Researcher: The target is an HK97 gp10 family phage protein from Alphaproteobacteria.

Target sequence: MLDGATKAAIAEVQPALLKAGNRMADTMRQLAEPSRDSGDLIDSITVTPGGQTTPPYSQPGGEHVVPENQVAITAGNSKVRYPHLVEYGTKKTRAHPFFWPAFRLERKKALASIKRAISKAVRKGAKNGA

Starting minibinder sequence: EDVDDLSDDELREKSIKEINKIREREIKKLEKKIEKAEKKGDKEKAEKLKKRLERLKKIFEKTLSIFIKIYYGVLVFFREAKRASQ

Backbone model:
Amino acid sequence: MLDGATKAAIAEVQPALLKAGNRMADTMRQLAEPSRDSGDLIDSITVTPGGQTTPPYSQPGGEHVVPENQVAITAGNSKVRYPHLVEYGTKKTRAHPFFWPAFRLERKKALASIKRAISKAVRKGAKNGA
Amino acid sequence: EDVDDLSDDELREKSIKEINKIREREIKKLEKKIEKAEKKGDKEKAEKLKKRLERLKKIFEKTLSIFIKIYYGVLVFFREAKRASQ
């Protein structure tokens, strides 16, 4: 009895999660610009859709498979293993946060977008029937 | 905003509330459309909308926990993002 309405609802949410993730990643890239050296840190900022694997050494959480009903936003890869050092600083270098502040700046818009996607998904399912 | 200081249980409760608000809002919208159709004497439209309302209720029965989990995960992530940025 898991029907097309349930599958359609889940499928509608992924694009909204990706859109919100991409917006947040763009904000991260903007916040990381003052720390630009080769551009490798900024290039390592990645949005990974559900069902796909995040880059090796990606932060937070390391390399992992993203659940189908989620997306992941990460910094770092095998070439760029230092995002946490930029974010939090070291004994010798000042912190330049770029990753976590992006989520705070975009939080309200992201939550609204996800709620709108949920509303749209259920309306679509009810209208079309299963 | 306020989710930054909430416990896991409080975030879960907030997520349940938010998803149920969506459910109640969508039900209310259809009920108003049904009422309008009945006032006009349009029995065919009213019956079509009543079937749509029943499908909507069934959709929420099947998807409520999934949407709550998605929304809760997002709230937890934003809480952790606030803590990490301080």

Modeller: All structures and effects on binding discussed here are inferred by computation, not measured.

Researcher: What does Lys62His, in the binder's second helix, do?

Modeller: It scores level with the starting design, which remains our reference, the best design so far. Lys62 only grazes target Thr6, whereas histidine rests against target Leu2. Elsewhere, binder Asp4 loses its salt bridge to target Arg107, and binder Ile70 loses contact with target Val13, so gains and losses may cancel.

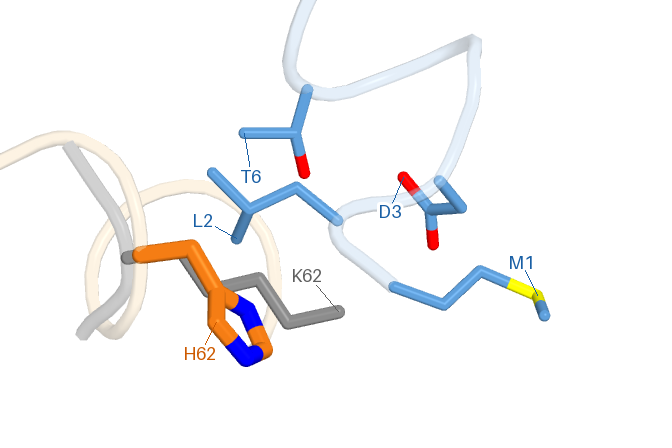
Lys62His, with the old side chain in gray, the new one in orange, and target Met1, Leu2, Asp3 and Thr6 in blue. Here and below, any dashes link polar atoms that lie close in one sampled model; the text counts only contacts that most of the models share.

Researcher: And Lys62Gln at the same position?

Modeller: The score is again about unchanged. Glutamine lies against target Thr6 and hydrogen-bonds to it. Such a bond may merely replace one to water, which could explain the lack of benefit.

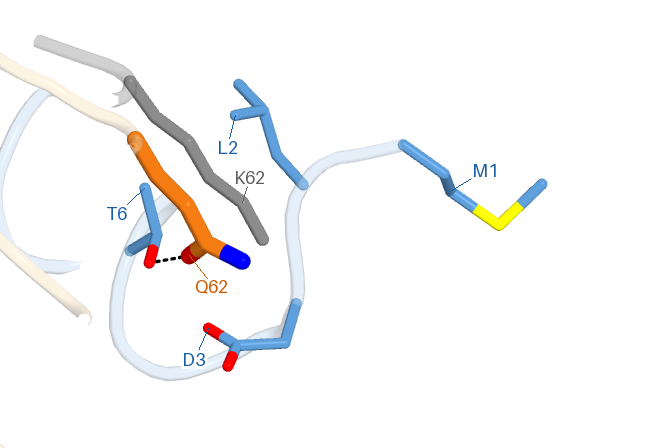
Lys62Gln beside target Leu2, Asp3 and Thr6.

Researcher: What about Ile66Met, a turn further along?

Modeller: This candidate ties with the reference. Isoleucine touches target Thr6 and Ile10, while methionine keeps only Ile10, suggesting that the Thr6 contact is dispensable.

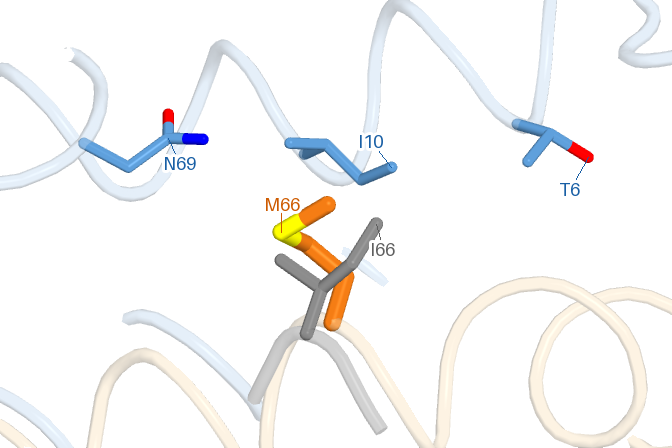
Ile66Met with target Thr6, Ile10 and Asn69.

Researcher: How does Leu56Glu fare, also in the second helix?

Modeller: It is neither superior nor inferior by the score, so leucine stays. Both side chains sit against target Val122 and Ala126. Glutamate's methylene groups may supply that packing while its charge reaches water. Binder Phe67 and Ile70 also pick up target Ile10 and Leu17, respectively.

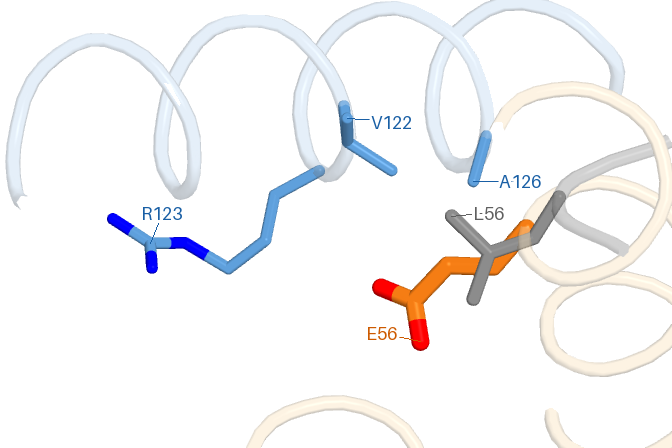
Leu56Glu near target Val122, Arg123 and Ala126.

Researcher: Suppose Ile19Glu and Lys29Met in the first helix come with Arg52Lys in the second.

Modeller: That candidate scores far below the reference and is dropped. In the reference, binder Ile19 brushes target Ile118, Lys29 lies near the similarly charged target Arg123, and Arg52 leans on target Ala126 and Lys127. The variant cannot be placed reliably on the target, so its contacts are unknown. A charge near hydrophobic Ile118 might be costly, but no single edit can be blamed.

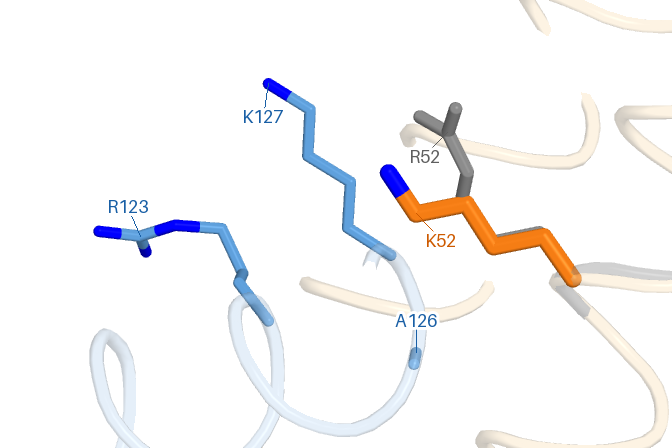
Arg52Lys, with the variant laid onto the reference's pose, beside target Arg123, Ala126 and Lys127.

Researcher: What happens with Phe67Met?

Modeller: It scores on a par with the reference. In the second helix, Phe67 spans target Ala9, Val13, Ile118 and Val122. Methionine retains all but Val122, and binder Ile66 gains target Asn69. A flexible nonpolar chain seems an adequate substitute for the ring.

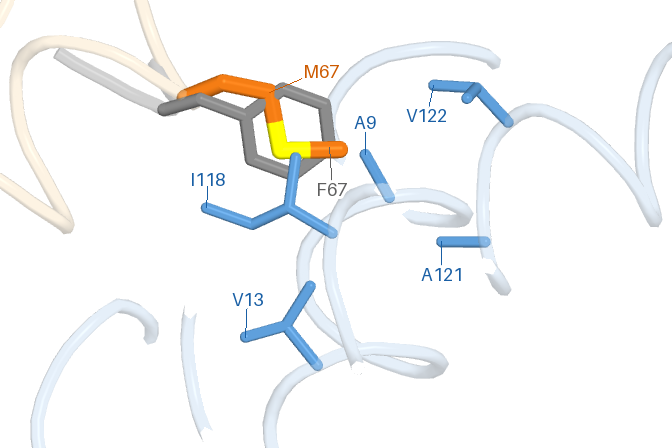
Phe67Met among target Ala9, Val13, Ile118 and Val122.

Researcher: And Ile59Val, Phe67Leu and Val74Ala together, all on that helix?

Modeller: The score hardly moves, and the starting design is still the reference. Val59 keeps target Val122 and Gly125 but loses Ala126. Leu67 holds only target Ile118, and Ala74 scarcely reaches target Leu111 and Ile114, where valine packs. Binder Ile19 gains target Ile118, but the contacts do not really explain why so much trimming is tolerated.

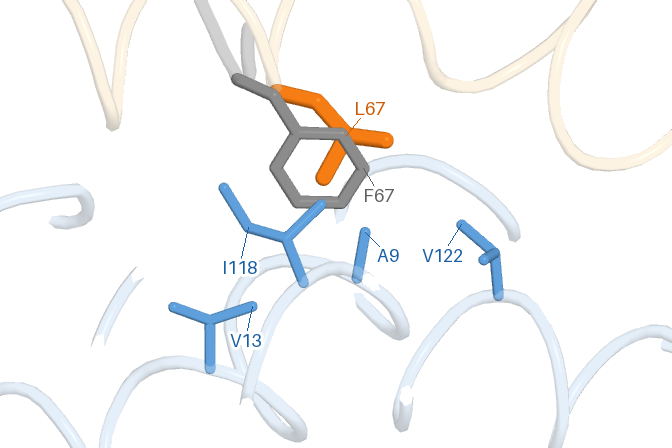
Phe67Leu with target Ala9, Val13, Ile118 and Val122.

Researcher: What does Ile59Phe do alone?

Modeller: It scores above the reference and takes its place. The ring keeps isoleucine's contacts with target Val122 and Gly125 and exchanges Ala126 for Ala5, bridging segments from opposite ends of the target chain. Binder Glu26 also gains target Val122, and Phe67 gains target Ala121. The larger nonpolar side chain probably fills the space between the target helices better.

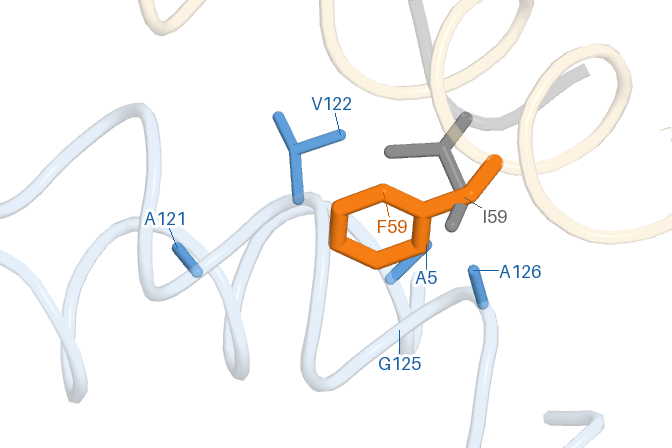
Ile59Phe with target Ala5, Val122, Gly125 and Ala126.

Researcher: With Phe59 in place, how do Glu26Gln, Lys62Pro and Tyr71Leu fare?

Modeller: By the score they are far inferior, and none is kept. In the first helix, Gln26 gives up glutamate's salt bridge to target Arg123 and most of its packing. Lys62 touches target Ala5 in this reference, while proline finds no stable partner. Leu71 only skims target Leu111, whereas tyrosine covers both Leu111 and Lys115. Binder Ile22 loses target Lys115 too. Proline lacks a backbone amide hydrogen and may disrupt the second helix, though its effect is not isolated.

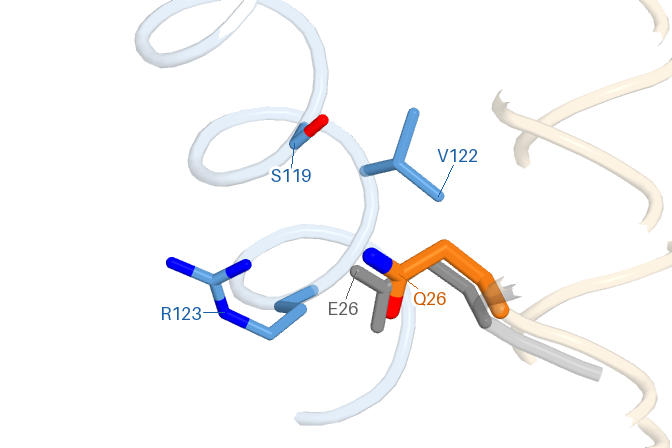
Glu26Gln beside target Ser119, Val122 and Arg123.

Researcher: What about Val3Asp, Glu26Asn and Val74Leu?

Modeller: This candidate is superior by the score, and all three edits enter the reference. In the binder's opening loop, valine hardly reaches target Arg107, but aspartate forms a salt bridge with it. Asn26 trades contacts with target Val122 and Arg123, including the salt bridge, for a hydrogen bond to target Ser119. Val74 touches only target Ile114 in the outgoing reference, while leucine adds Leu17 and Leu111. Charge pairing and fuller hydrophobic packing could both help, but the credit belongs to the set.

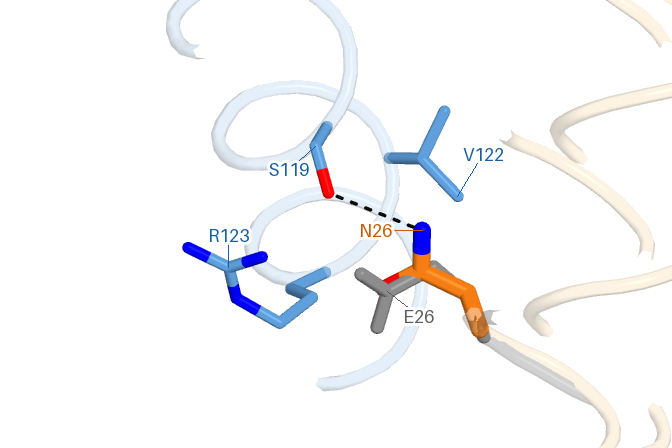
Glu26Asn beside target Ser119, Val122 and Arg123.

Researcher: How does Phe67Arg compare?

Modeller: It scores far below the reference, so phenylalanine stays. Arginine still reaches target Ile118 and Val122 but loses Ala9, Val13 and Ala121. Since the methionine and leucine candidates also shed contacts here without penalty, the likelier problem is a charge buried among nonpolar side chains.

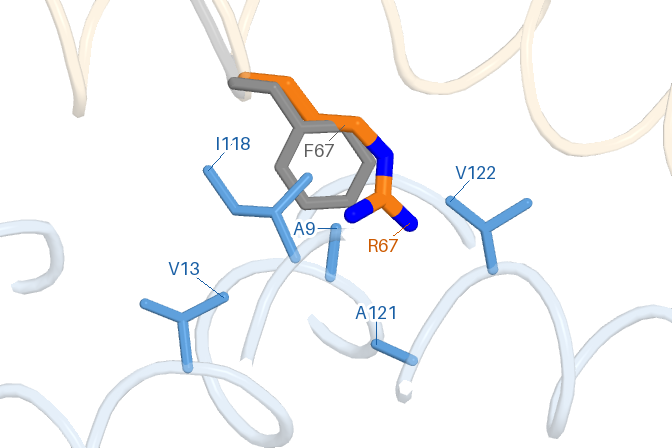
Phe67Arg among target Ala9, Val13, Ile118, Ala121 and Val122.

Researcher: And Arg55Tyr, earlier in the second helix?

Modeller: The two designs score about the same, and arginine is retained. It rests on target Ala126 and hydrogen-bonds to that residue's backbone. Tyrosine spreads over target Ala126, Gly129 and Ala130, bonding instead to the Gly129 backbone. Extra contact with a possibly mobile chain end may be worth little.

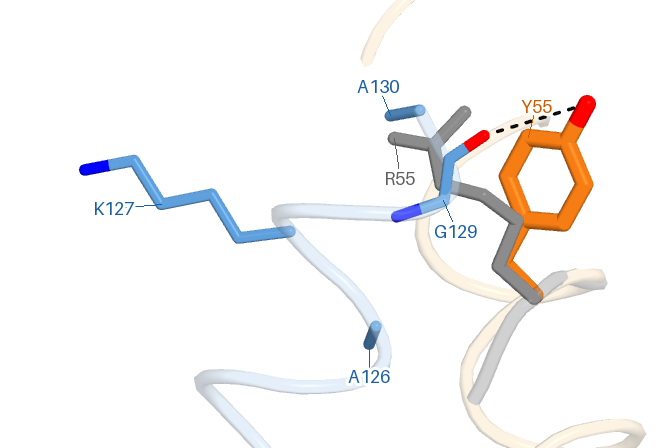
Arg55Tyr near target Ala126, Gly129 and Ala130.

Researcher: What is the result of Ile70Gln?

Modeller: It is far inferior by the score and is discarded. Isoleucine meets target Val13 and Asn69, while glutamine keeps only Val13. Binder Phe59 gains target Ala121, but Asn26 loses its bond to target Ser119, and Phe67 loses target Val122. A polar amide probably suits this largely hydrophobic patch poorly and unsettles the wider fit.

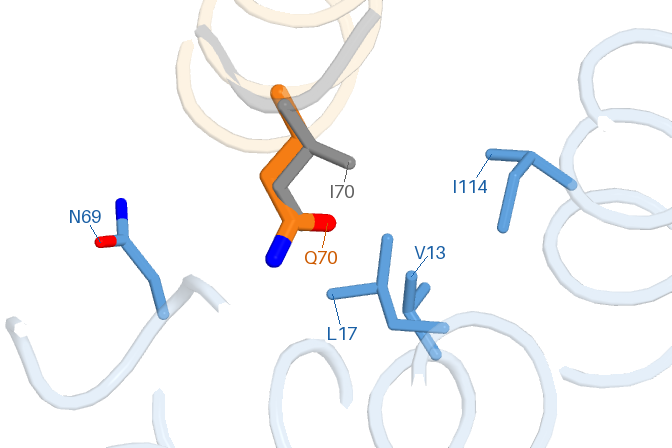
Ile70Gln with target Val13, Leu17, Asn69 and Ile114.

Researcher: How about Asn26His, Arg52Lys and Arg55Leu together?

Modeller: They score even with the reference, which stands. His26 replaces the hydrogen bond to target Ser119 with packing against Ser119 and Val122. Lys52 largely withdraws from target Ala126 and Lys127, easing a possible repulsion with the latter. Leu55 touches target Gly129 and gives up Ala126, including the backbone bond. These polar contacts appear replaceable, although the edits could offset one another.

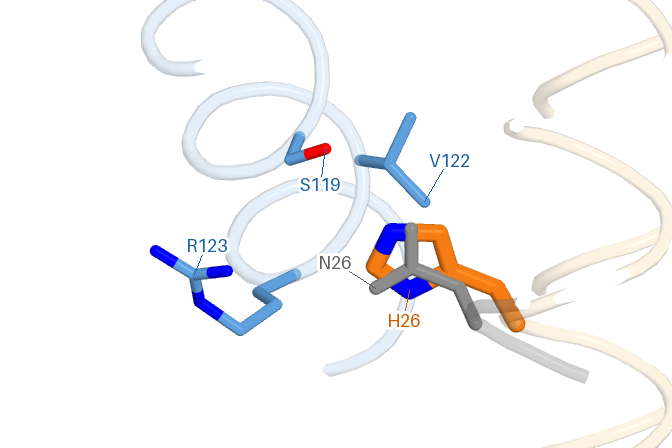
Asn26His beside target Ser119, Val122 and Arg123.

Researcher: What do Leu56Val, Leu74Thr and Ala81Gln do along the second helix?

Modeller: They put the candidate far below the reference in score, so none carries forward. Val56 preserves the contacts with target Val122 and Ala126, and Gln81 those with target Trp100 and Phe103. Thr74 keeps target Leu111 and Ile114 but loses Leu17. Binder Arg52, Ile70 and Phe77 also lose target Lys127, Asn69 and Trp100, respectively. Alanine at binder position 74 is tolerated in an earlier combination, so size alone is a doubtful explanation. Polar groups at 74 or 81 may be costly against nonpolar surfaces, but the effects cannot be separated.

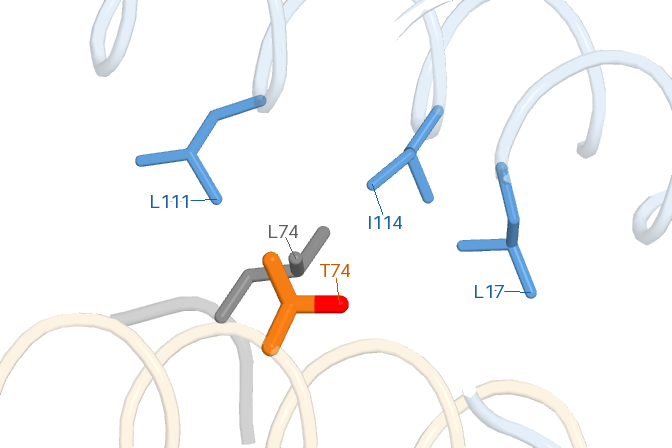
Leu74Thr with target Leu17, Leu111 and Ile114.

Researcher: And Phe77Ile, on the same helix?

Modeller: It scores above the reference and is kept. Both side chains contact target Trp100 and Phe103, so the listed changes lie elsewhere. Binder Ile70 gains target Leu17, Glu80 gains target Trp100 as Ser85 loses it, and Lys82 no longer sits near the positive target Arg104. The smaller hydrophobic residue may let the helix settle better against the aromatic pair.

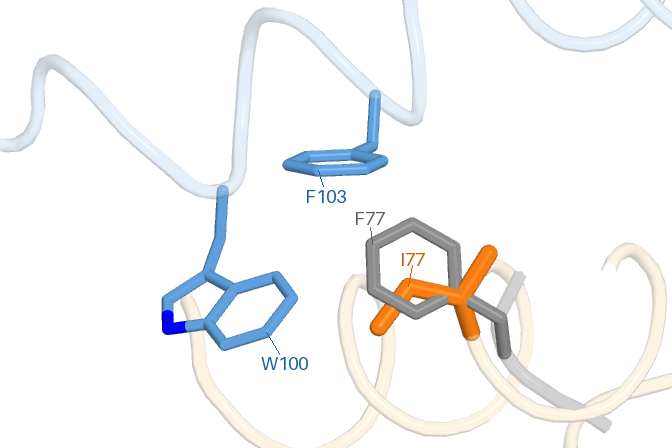
Phe77Ile against target Trp100 and Phe103.

Researcher: Which design is best overall?

Modeller: The one carrying Val3Asp, Glu26Asn, Ile59Phe, Val74Leu and Phe77Ile. It scores far above the start, and its interface is predicted with confidence.

Final sequence: EDDDDLSDDELREKSIKEINKIRERNIKKLEKKIEKAEKKGDKEKAEKLKKRLERLKKFFEKTLSIFIKIYYGLLVIFREAKRASQ

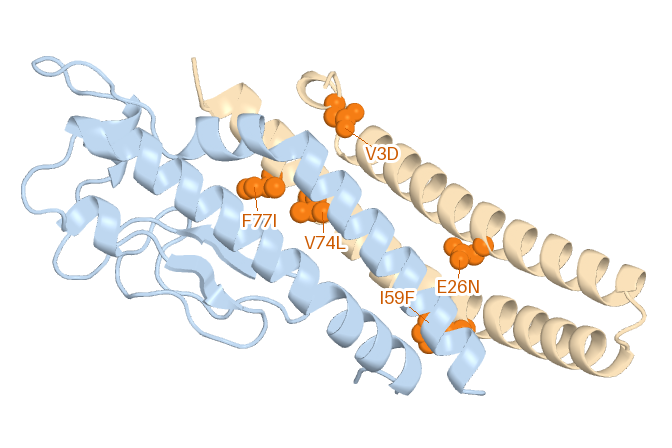
The whole final complex, with the target in pale blue, the binder in pale orange, and side chains that differ from the start as orange spheres.

Researcher: What does this target want from a binder?

Modeller: The predictions favor a long hydrophobic stripe on the binder's second helix. Phe59 bridges target Ala5 and Val122, Phe67 spans target Val13 and Ile118, Ile70 meets target Val13 and Leu17, and Leu74 covers target Leu111 and Ile114. Further along, binder Ile77 and Ala81 face target Trp100 and Phe103. Size is best matched locally, since phenylalanine is favored over isoleucine at 59, with the reverse at 77. Binder Tyr71 and Phe78 also line the interface, though neither is tested alone.

Around this stripe, the favored design pairs binder Asp3 with target Arg107, Glu18 with target Lys115, and Asn26 with target Ser119, although their separate contributions are unknown. Binder positions 55, 56, 62 and 66 accept some substitutions without gain, so more contacts need not mean stronger predicted binding.

The predictions argue most directly against a charge at binder position 67 or a polar amide at 70. More tentatively, because the evidence comes from combined edits, they disfavor proline within the second helix, a charge at 19, and polar side chains at 74 and 81.